Let's begin with a phenylalanine. It sits on a strand of our target, an ArsR family transcriptional regulator from Gammaproteobacteria, and the heavy-chain loops of our antibody Fv gather around its ring. Every structure and every change in binding here comes from a computer prediction, and nothing has been measured at the bench.

Here is the target: MELETVAKVLKELGHPVRLKVYKEITKAGYTGIPVGDIQAKVNIPASTLTHHISALVSAKLVKQRRVGRVLFCAIEYGALEAVIEYLTSECCINEQPTDQ

And here is the starting antibody: VH: QVQLVQSGAEVKKPGSSVKVSCKASGGSVSEYEIGWVRQAPGQGLEWVGSVFELHGMRNYARKFQGRVTITADKSSNIAYMELTSLRFEDTAVYYCARKDHGWETSTDVSSNDAMDVWGQGTTVTVSS VL: QSALTQPPSASGSPGQSVTISCTGTYNDPDLFDSVSWYQQHAGKVPKLMIFEVSKRASGVPDRFSGSKSGNTASLTVSGLQAEDEADYYCSSLGDDANTTVFGGGTKLTVL

Predicted complex (target, then binder):
């Protein structure tokens, strides 16, 4: 994952309300959670929630599934895992041995 | 690839019940919607109902409400349609079919409600 | 009775184009964006041809096309061939968006 992509994901998650939305989706697991249920739990206007969900989808953090009239959101696990790997990889590779 | 294989033909009396099975292979019956469609001799296709086990969703056509029960058993990978209080007009070929509602990572969430995989059909004959 | 109306028959000569209509009674035409089309040869299992108004199922030739305007969807078969002779059904979500409905079917005859 490239630096700019990692930065975008972190920027999108750095929104307190959006992070709260993300957490409710995380709690739902693989089954996902209907958008209406997210709205009830986060208590924000529908248009505001749609904007936050669109940002999460654009960042590849959330995926959606439509079944009839119900729109489910679930975590797209790979993107977050790649960001975590980016942040934690290459730890200490420039550290010099100090013993003699 | 996903395949749906249905149980064999049934001959039933009026007032009795039938339970048709639909075994999935190459995929999990719980992770997509399994619909049931019937076709009486010389007639068109008629929706009976569906189950989407993952989401706990069941929908029945109004005509069959109260007489049909559609279930899916994840452990055996079999979906079932049970139709009770059989009448002569219930004589038909009964198909199971998959609706695969994909997860999407774009902002354009499609309404893919099509039945892309069909079982071979199960003939149910109601006669006295 | 279906919630979708199709003509009972249609016909054309080889090489011509034929259009089959499918009309719903939706208060919200956007529910009809889920329309799909099935081909059924005599004695065979239905086969998905078109989904989401205009998308072709895998392996379906590009001479099959779909469109929608308001509450009317259309299946067009261009370059008509003998093997296209079959029954064609449209299908879509019902008004409640919880159920599926079928049209009555159209018998396509190749002359």
């Amino acid at each position: 994952m490239e630096l700019e992509t990692v930065a975008k994901v972190l920027k999108e998650l750095g929104h307190p309300v959006r992070l709260k939305v993300y957490k409710e989706i995380t709690k739902a697991g693989y089954t996902g959670i209907p958008v209406g249920d997210i709205q009830a739990k986060v208590n924000i206007p529908a248009s505001t929630l749609t904007h936050h969900i669109s940002a999460l989808v654009s960042a590849k953090l959330v995926k959606q599934r439509r079944v009839g009239r119900v729109l489910f959101c679930a975590i797209e696990y790979g993107a977050l895992e790649a960001v975590i790997e980016y942040l934690t990889s290459e730890c200490c590779i420039n550290e010099q041995p100090t013993d003699q | 690839q996903v395949q749906l294989v249905q149980s064999g033909a049934e001959v039933k009396k009026p007032g009795s019940s039938v339970k048709v099975s639909c075994k999935a292979s190459g995929g999990s019956v719980s992770e997509y919607e399994i619909g049931w469609v019937r076709q009486a001799p010389g007639q068109g296709l008629e929706w009976v109902g569906s189950v989407f086990e993952l989401h706990g969703m069941r929908n029945y056509a109004r005509k069959f409400q109260g007489r049909v029960t559609i279930t899916a058993d994840k452990s055996s990978n079999i979906a079932y349609m049970e139709l009770t209080s059989l009448r002569f007009e219930d004589t038909a070929v009964y198909y199971c079919a998959r609706k695969d509602h994909g997860w999407e990572t774009s902002t354009d969430v499609s309404s893919n409600d099509a039945m892309d995989v069909w079982g071979q059909g199960t003939t149910v004959t109601v006669s006295s | 009775q279906s919630a979708l109306t199709q003509p009972p028959s249609a016909s054309g000569s080889p090489g011509q184009s034929v259009t089959i209509s499918c009309t719903g009674t939706y208060n919200d035409p956007d529910l009809f964006d889920s329309v799909s089309w099935y081909q059924q040869h005599a004695g065979k299992v239905p086969k998905l041809m078109i989904f989401e108004v205009s998308k072709r199922a895998s392996g379906v030739p590009d001479r099959f096309s779909g469109s929608k305007s308001g509450n009317t969807a259309s299946l067009t078969v261009s370059g008509l061939q003998a093997e296209d002779e079959a029954d064609y059904y449209c299908s879509s979500l019902g008004d409640d968006a919880n159920t599926t409905v079928f049209g009555g079917g159209t018998k396509l005859t190749v002359l």

Numbering runs sequentially along each chain. Antibody residues carry the label VH or VL, and unlabelled ones are the target's. Our phenylalanine is Phe72. VH Trp103 lies against it and along the strand from Lys63 to Arg65, while VH His101 and VH Glu104 hydrogen-bond to that same strand. Each mutant is made from the best design so far, which I'll call the incumbent.

We start in CDR-H2. The VH Met57 to Leu variant is predicted to bind about as well as the starting design. Both side chains rest on Val67 and Phe72, so this greasy patch seems content with either. We keep the methionine.

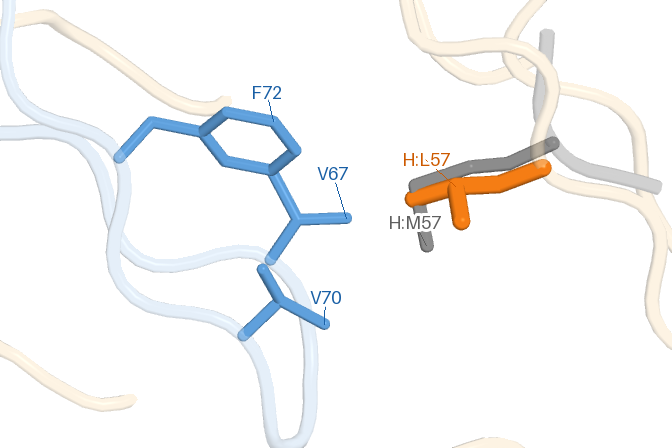
VH Met57 to Leu, with the old side chain gray, the new one orange, and target Val67, Val70 and Phe72 blue. In every panel, a dashed line is a polar contact in that particular model; a bond that most other predictions lack is treated as absent in the text.

Over in CDR-H3, the binder bearing VH Val109 to Pro is expected to stick better than the incumbent. Valine touches Gln64, Arg66 and Leu71. Proline touches Gln64, Arg65 and Leu71 and adds a backbone hydrogen bond to Arg66. Next door, VH Asp108 gains a backbone hydrogen bond to Gln64 and a salt bridge with Arg66. Perhaps proline seats the loop more comfortably than valine, which branches right beside the backbone. This becomes our incumbent.

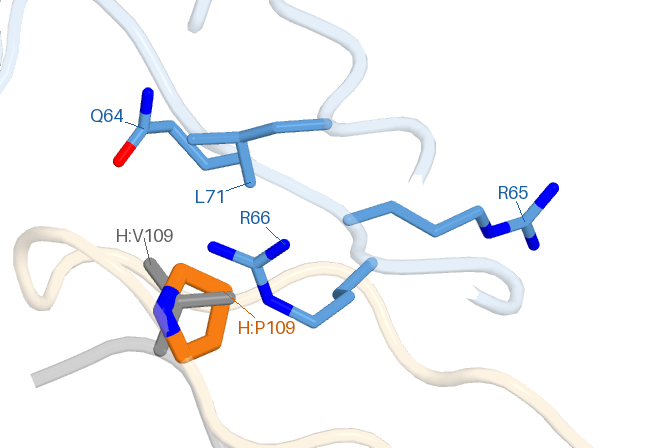
VH Val109 to Pro beside target Gln64, Arg65, Arg66 and Leu71.

With VH Gly102 to Pro, in the same loop, the modelled complex strengthens. Either residue only grazes Gln64 and Arg65, and VH Asp108 loses its hydrogen bond to Gln64, so contacts don't explain the gain. Proline restricts a backbone that glycine leaves free, and may favor a useful loop shape. We carry both prolines forward.

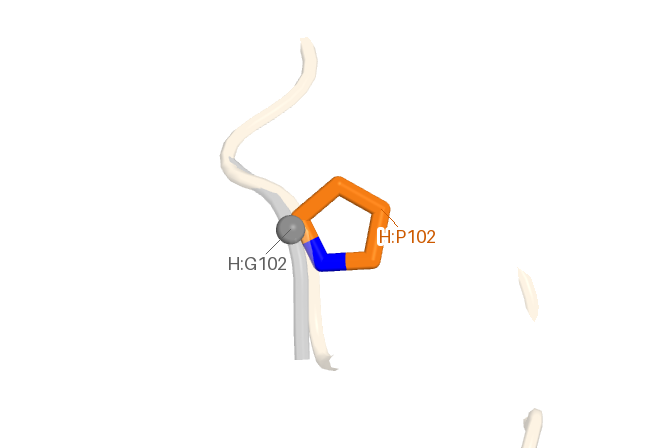
VH Gly102 to Pro, with no target residue near enough to draw.

Now to CDR-L1, where the VL Leu31 to Tyr variant binds about equally, by prediction. Leucine hardly reaches Arg69, whereas tyrosine lies against it, and VL Gly94 and VL Asn98 pick up hydrogen bonds to that residue. Extra contact with this target loop brings no evident benefit, and the incumbent stays.

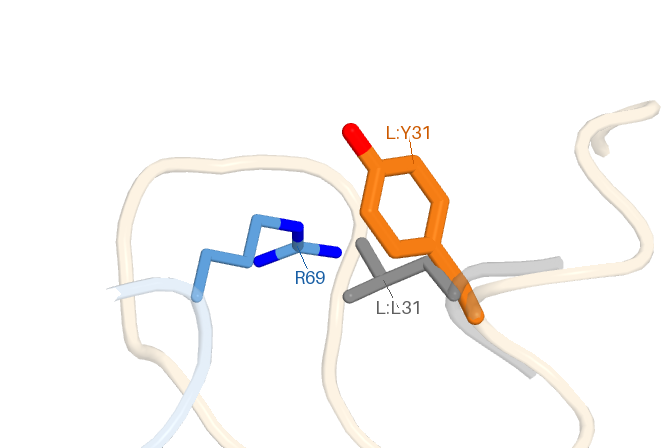
VL Leu31 to Tyr beside target Arg69.

The mutant carrying VH Phe52 to Leu, in CDR-H2, is computed to hold on about as well as the incumbent. Leucine covers Val67 as the ring does, which suggests aromaticity is optional here. VH Glu31 gains a backbone hydrogen bond to Arg65, while VH Trp103 leaves Thr31, and VH Asp108 and VH Pro109 lose their bonds to Arg66. We keep phenylalanine.

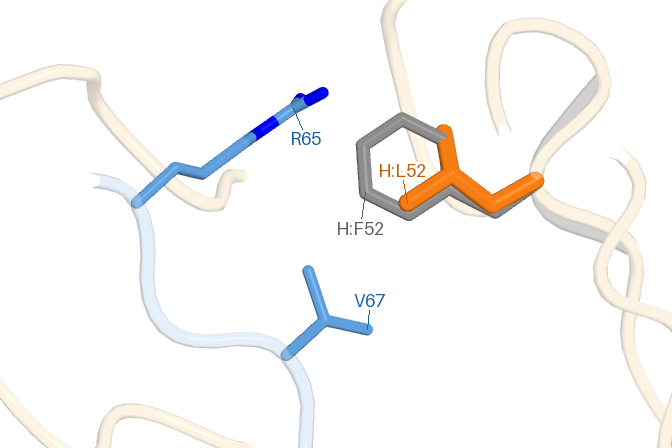
VH Phe52 to Leu with target Arg65 and Val67.

Owing to VH His55 to Gly, also in CDR-H2, the predicted complex weakens. Histidine rests on Thr31 and Phe72 and hydrogen-bonds to Arg65 and the Thr31 backbone. Glycine merely brushes Phe72. VH Phe52 and VH Met57 find some new packing, but apparently that cannot replace a ring offering both a flat face and polar nitrogens. Histidine stays.

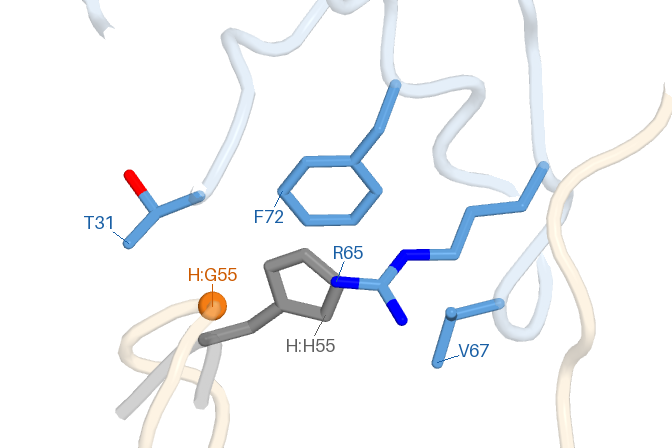
VH His55 to Gly among target Thr31, Arg65, Val67 and Phe72.

One position back, the VH Leu54 to Ile variant is expected to bind much like the incumbent. Both isomers lean on Thr31, and nothing else shifts. The position of the branch seems unimportant here, so we retain leucine.

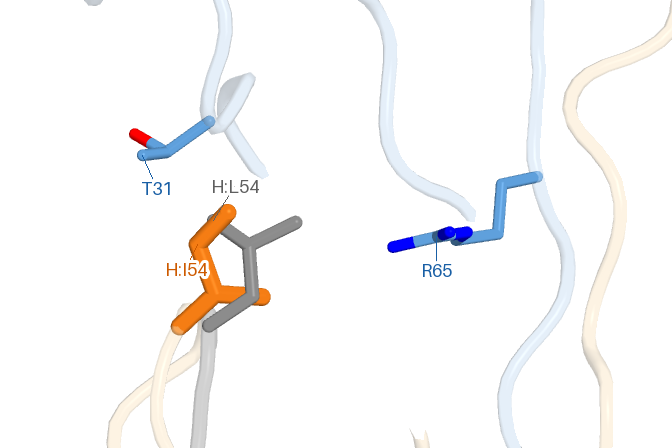
VH Leu54 to Ile near target Thr31 and Arg65.

The binder bearing both VH Glu33 to Asp and VH Pro109 to Arg is predicted to stick worse than the incumbent. At VH 33, in CDR-H1, either acid scarcely touches Val67. At VH 109, arginine gives up the packing on Gln64 and Leu71 and brings a positive charge near Arg66, which loses its salt bridge with VH Asp108. Lost packing and repulsion are plausible causes, though we can't separate the two substitutions. Neither is kept.

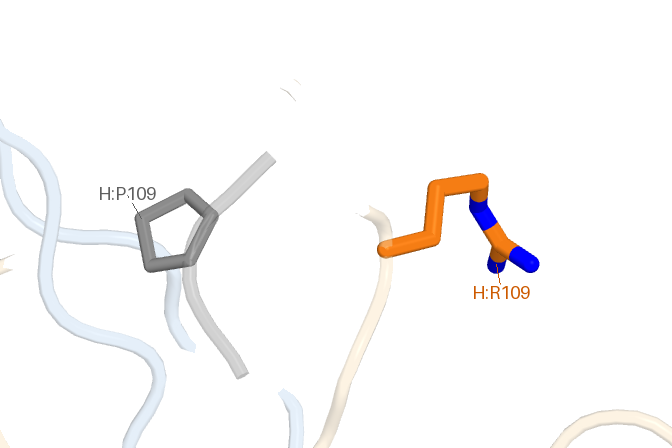
VH Pro109 to Arg, with the old binder laid onto the new pose and no target residue close enough to draw.

With VH Pro102 to Trp, the computed complex weakens. For all its size, tryptophan only skims Gln64 and Arg65, as proline does. The losses fall elsewhere in CDR-H3: VH His101 stops packing on Arg65, VH Trp103 leaves Thr31, and VH Pro109 drops its hydrogen bond to Arg66. Again, I infer that this position acts through loop shape. Proline remains.

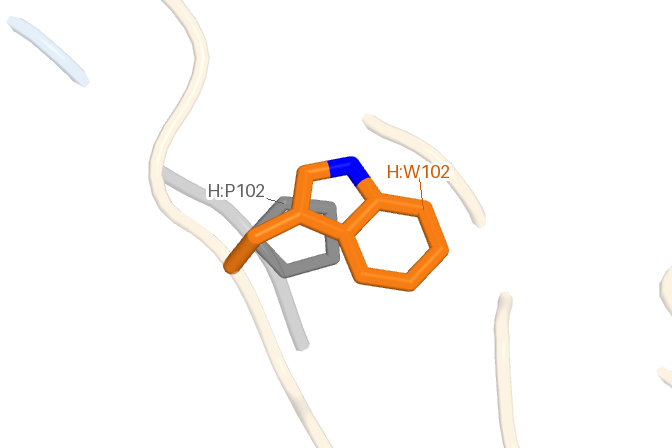
VH Pro102 to Trp, with no target residue within drawing distance.

The variant combining VH Pro109 to Gly with VL Leu93 to Ser is predicted to bind far worse. Glycine has no lasting contact with the target, so the packing on Gln64 and Leu71 goes, along with the bonds from VH 108 and VH 109 to Arg66. In CDR-L3, serine trades a faint touch on Gly68 for one on Arg69. I suspect the missing side chain and a looser CDR-H3, but the VL substitution may contribute. The incumbent stands.

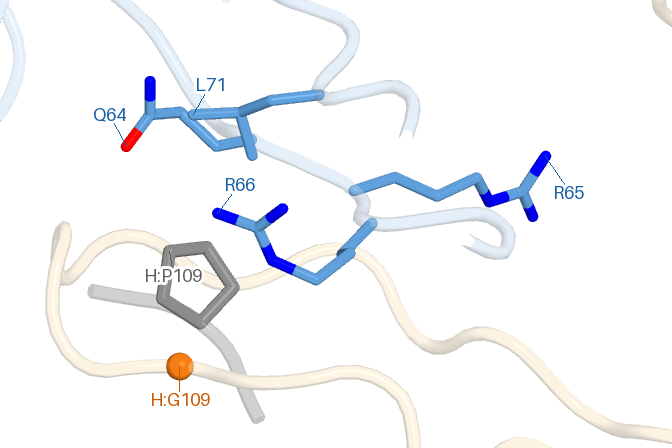
VH Pro109 to Gly facing target Gln64, Arg65, Arg66 and Leu71.

The mutant bearing VH Pro109 to Leu is modelled as sticking about as well as the incumbent. Leucine keeps the packing on Gln64 and Leu71. The backbone hydrogen bond to Arg66 and the VH Asp108 salt bridge disappear, while VH Thr105 gains a backbone hydrogen bond to Lys60. This suggests that well-fitting nonpolar bulk matters more here than those particular bonds. We stay with proline.

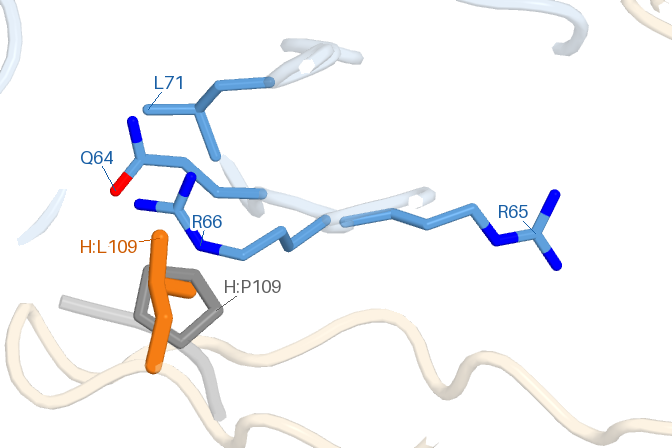
VH Pro109 to Leu against target Gln64, Arg65, Arg66 and Leu71.

After VH Glu31 to Trp, in CDR-H1, the predicted complex holds much as before. In principle an acid could pair with Arg65 and a ring could stack on it, but each makes only glancing contact. We leave this substitution behind.

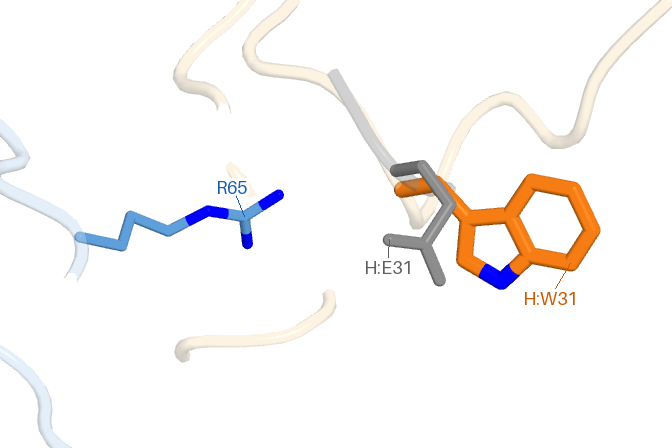
VH Glu31 to Trp near target Arg65.

The VL Asp28 to Ser variant, in CDR-L1, is expected to bind about equally. Neither residue keeps in touch with the target. VH Trp103 slips off Thr31, and VH Asp108 and VH Pro109 lose their bonds to Arg66, at no apparent cost. The incumbent is unchanged.

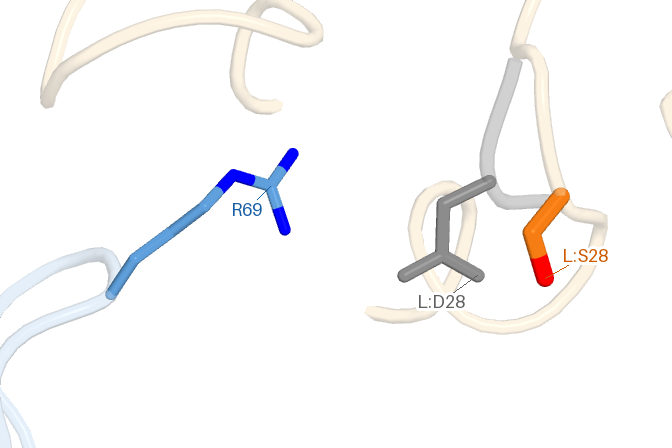
VL Asp28 to Ser with target Arg69.

Back in CDR-H3, the binder bearing VH Ser106 to His and VH Ser111 to Tyr is predicted to stick better than the incumbent. Histidine, like the serine it replaces, just grazes Val57 and Gln64. At VH 111, serine hardly reaches Arg66, whereas tyrosine lies on Arg66 and Gly68. VH Asp108 regains its hydrogen bond to Gln64, and VH Asn112 adds one to the Arg66 backbone. An aromatic ring suits both an arginine and the open backbone at a glycine, but no mutant tests either substitution alone, so the credit belongs to the pair. Both go forward.

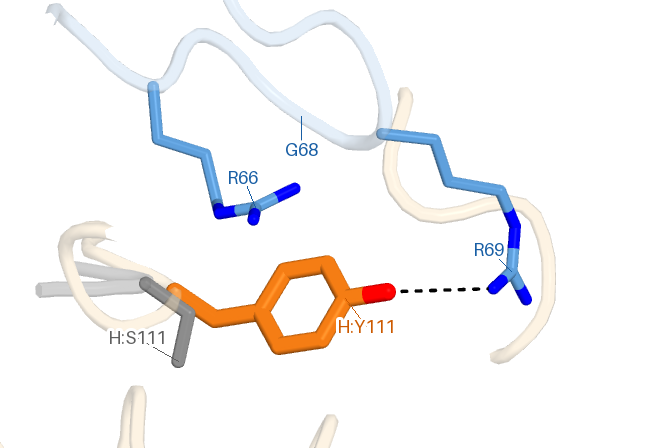
VH Ser111 to Tyr beside target Arg66, Gly68 and Arg69.

Owing to VH Trp103 to Gln together with VH Pro109 to Asp, the modelled complex weakens greatly. In the incumbent, tryptophan spans Thr31, Lys63 to Arg65, and Phe72 to Ala74, while proline covers Gln64 and Leu71. The mutant cannot be placed reliably on the target, so we have no new contacts to read. Making both positions polar presumably removes important packing, though we can't apportion the loss. We keep neither.

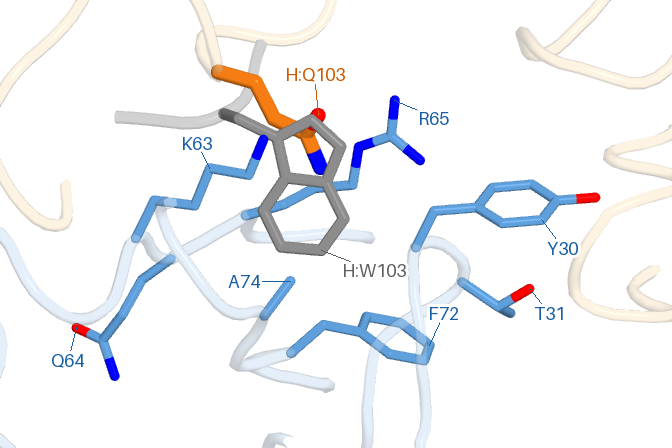
VH Trp103 to Gln, with the variant laid onto the earlier design's pose, among target Tyr30, Thr31, Lys63, Gln64, Arg65, Phe72 and Ala74.

So our best design carries four substitutions, all in CDR-H3: VH Gly102 to Pro, VH Ser106 to His, VH Val109 to Pro and VH Ser111 to Tyr. It is predicted to bind far better than the start, and its interface is modelled with confidence.

Here is its sequence: VH: QVQLVQSGAEVKKPGSSVKVSCKASGGSVSEYEIGWVRQAPGQGLEWVGSVFELHGMRNYARKFQGRVTITADKSSNIAYMELTSLRFEDTAVYYCARKDHPWETHTDPSYNDAMDVWGQGTTVTVSS VL: QSALTQPPSASGSPGQSVTISCTGTYNDPDLFDSVSWYQQHAGKVPKLMIFEVSKRASGVPDRFSGSKSGNTASLTVSGLQAEDEADYYCSSLGDDANTTVFGGGTKLTVL

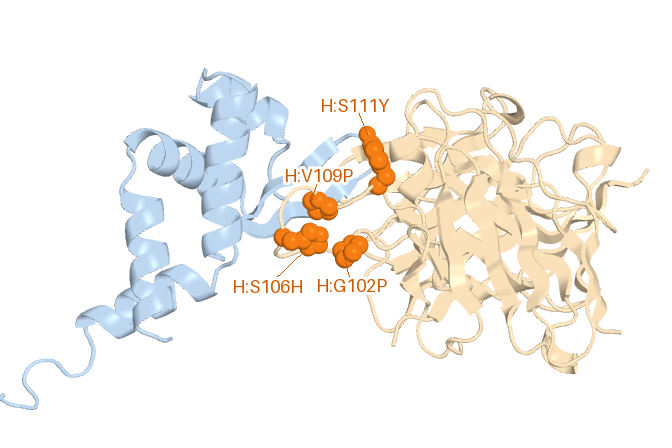
The whole final complex, with the target pale blue, the binder pale orange, and side chains that differ from the start as orange spheres.

What does this target want? The predictions favor a CDR-H3 that follows the strand from Lys63 to Val67, with hydrogen bonds from VH His101 and VH Glu104 and a broad aromatic at VH 103, although that tryptophan is never changed alone. They favor proline at VH 102, proline or leucine at VH 109 against Gln64 and Leu71, and VH His106 paired with VH Tyr111. In CDR-H2, they favor histidine at VH 55, beside Thr31, Arg65 and Phe72, and tolerate modest hydrophobic swaps at VH 52, 54 and 57.

They argue against glycine at VH 55, tryptophan at VH 102 and, on the evidence of double mutants only, glycine or a charge at VH 109. And they offer no clear reward for more contact with Arg69.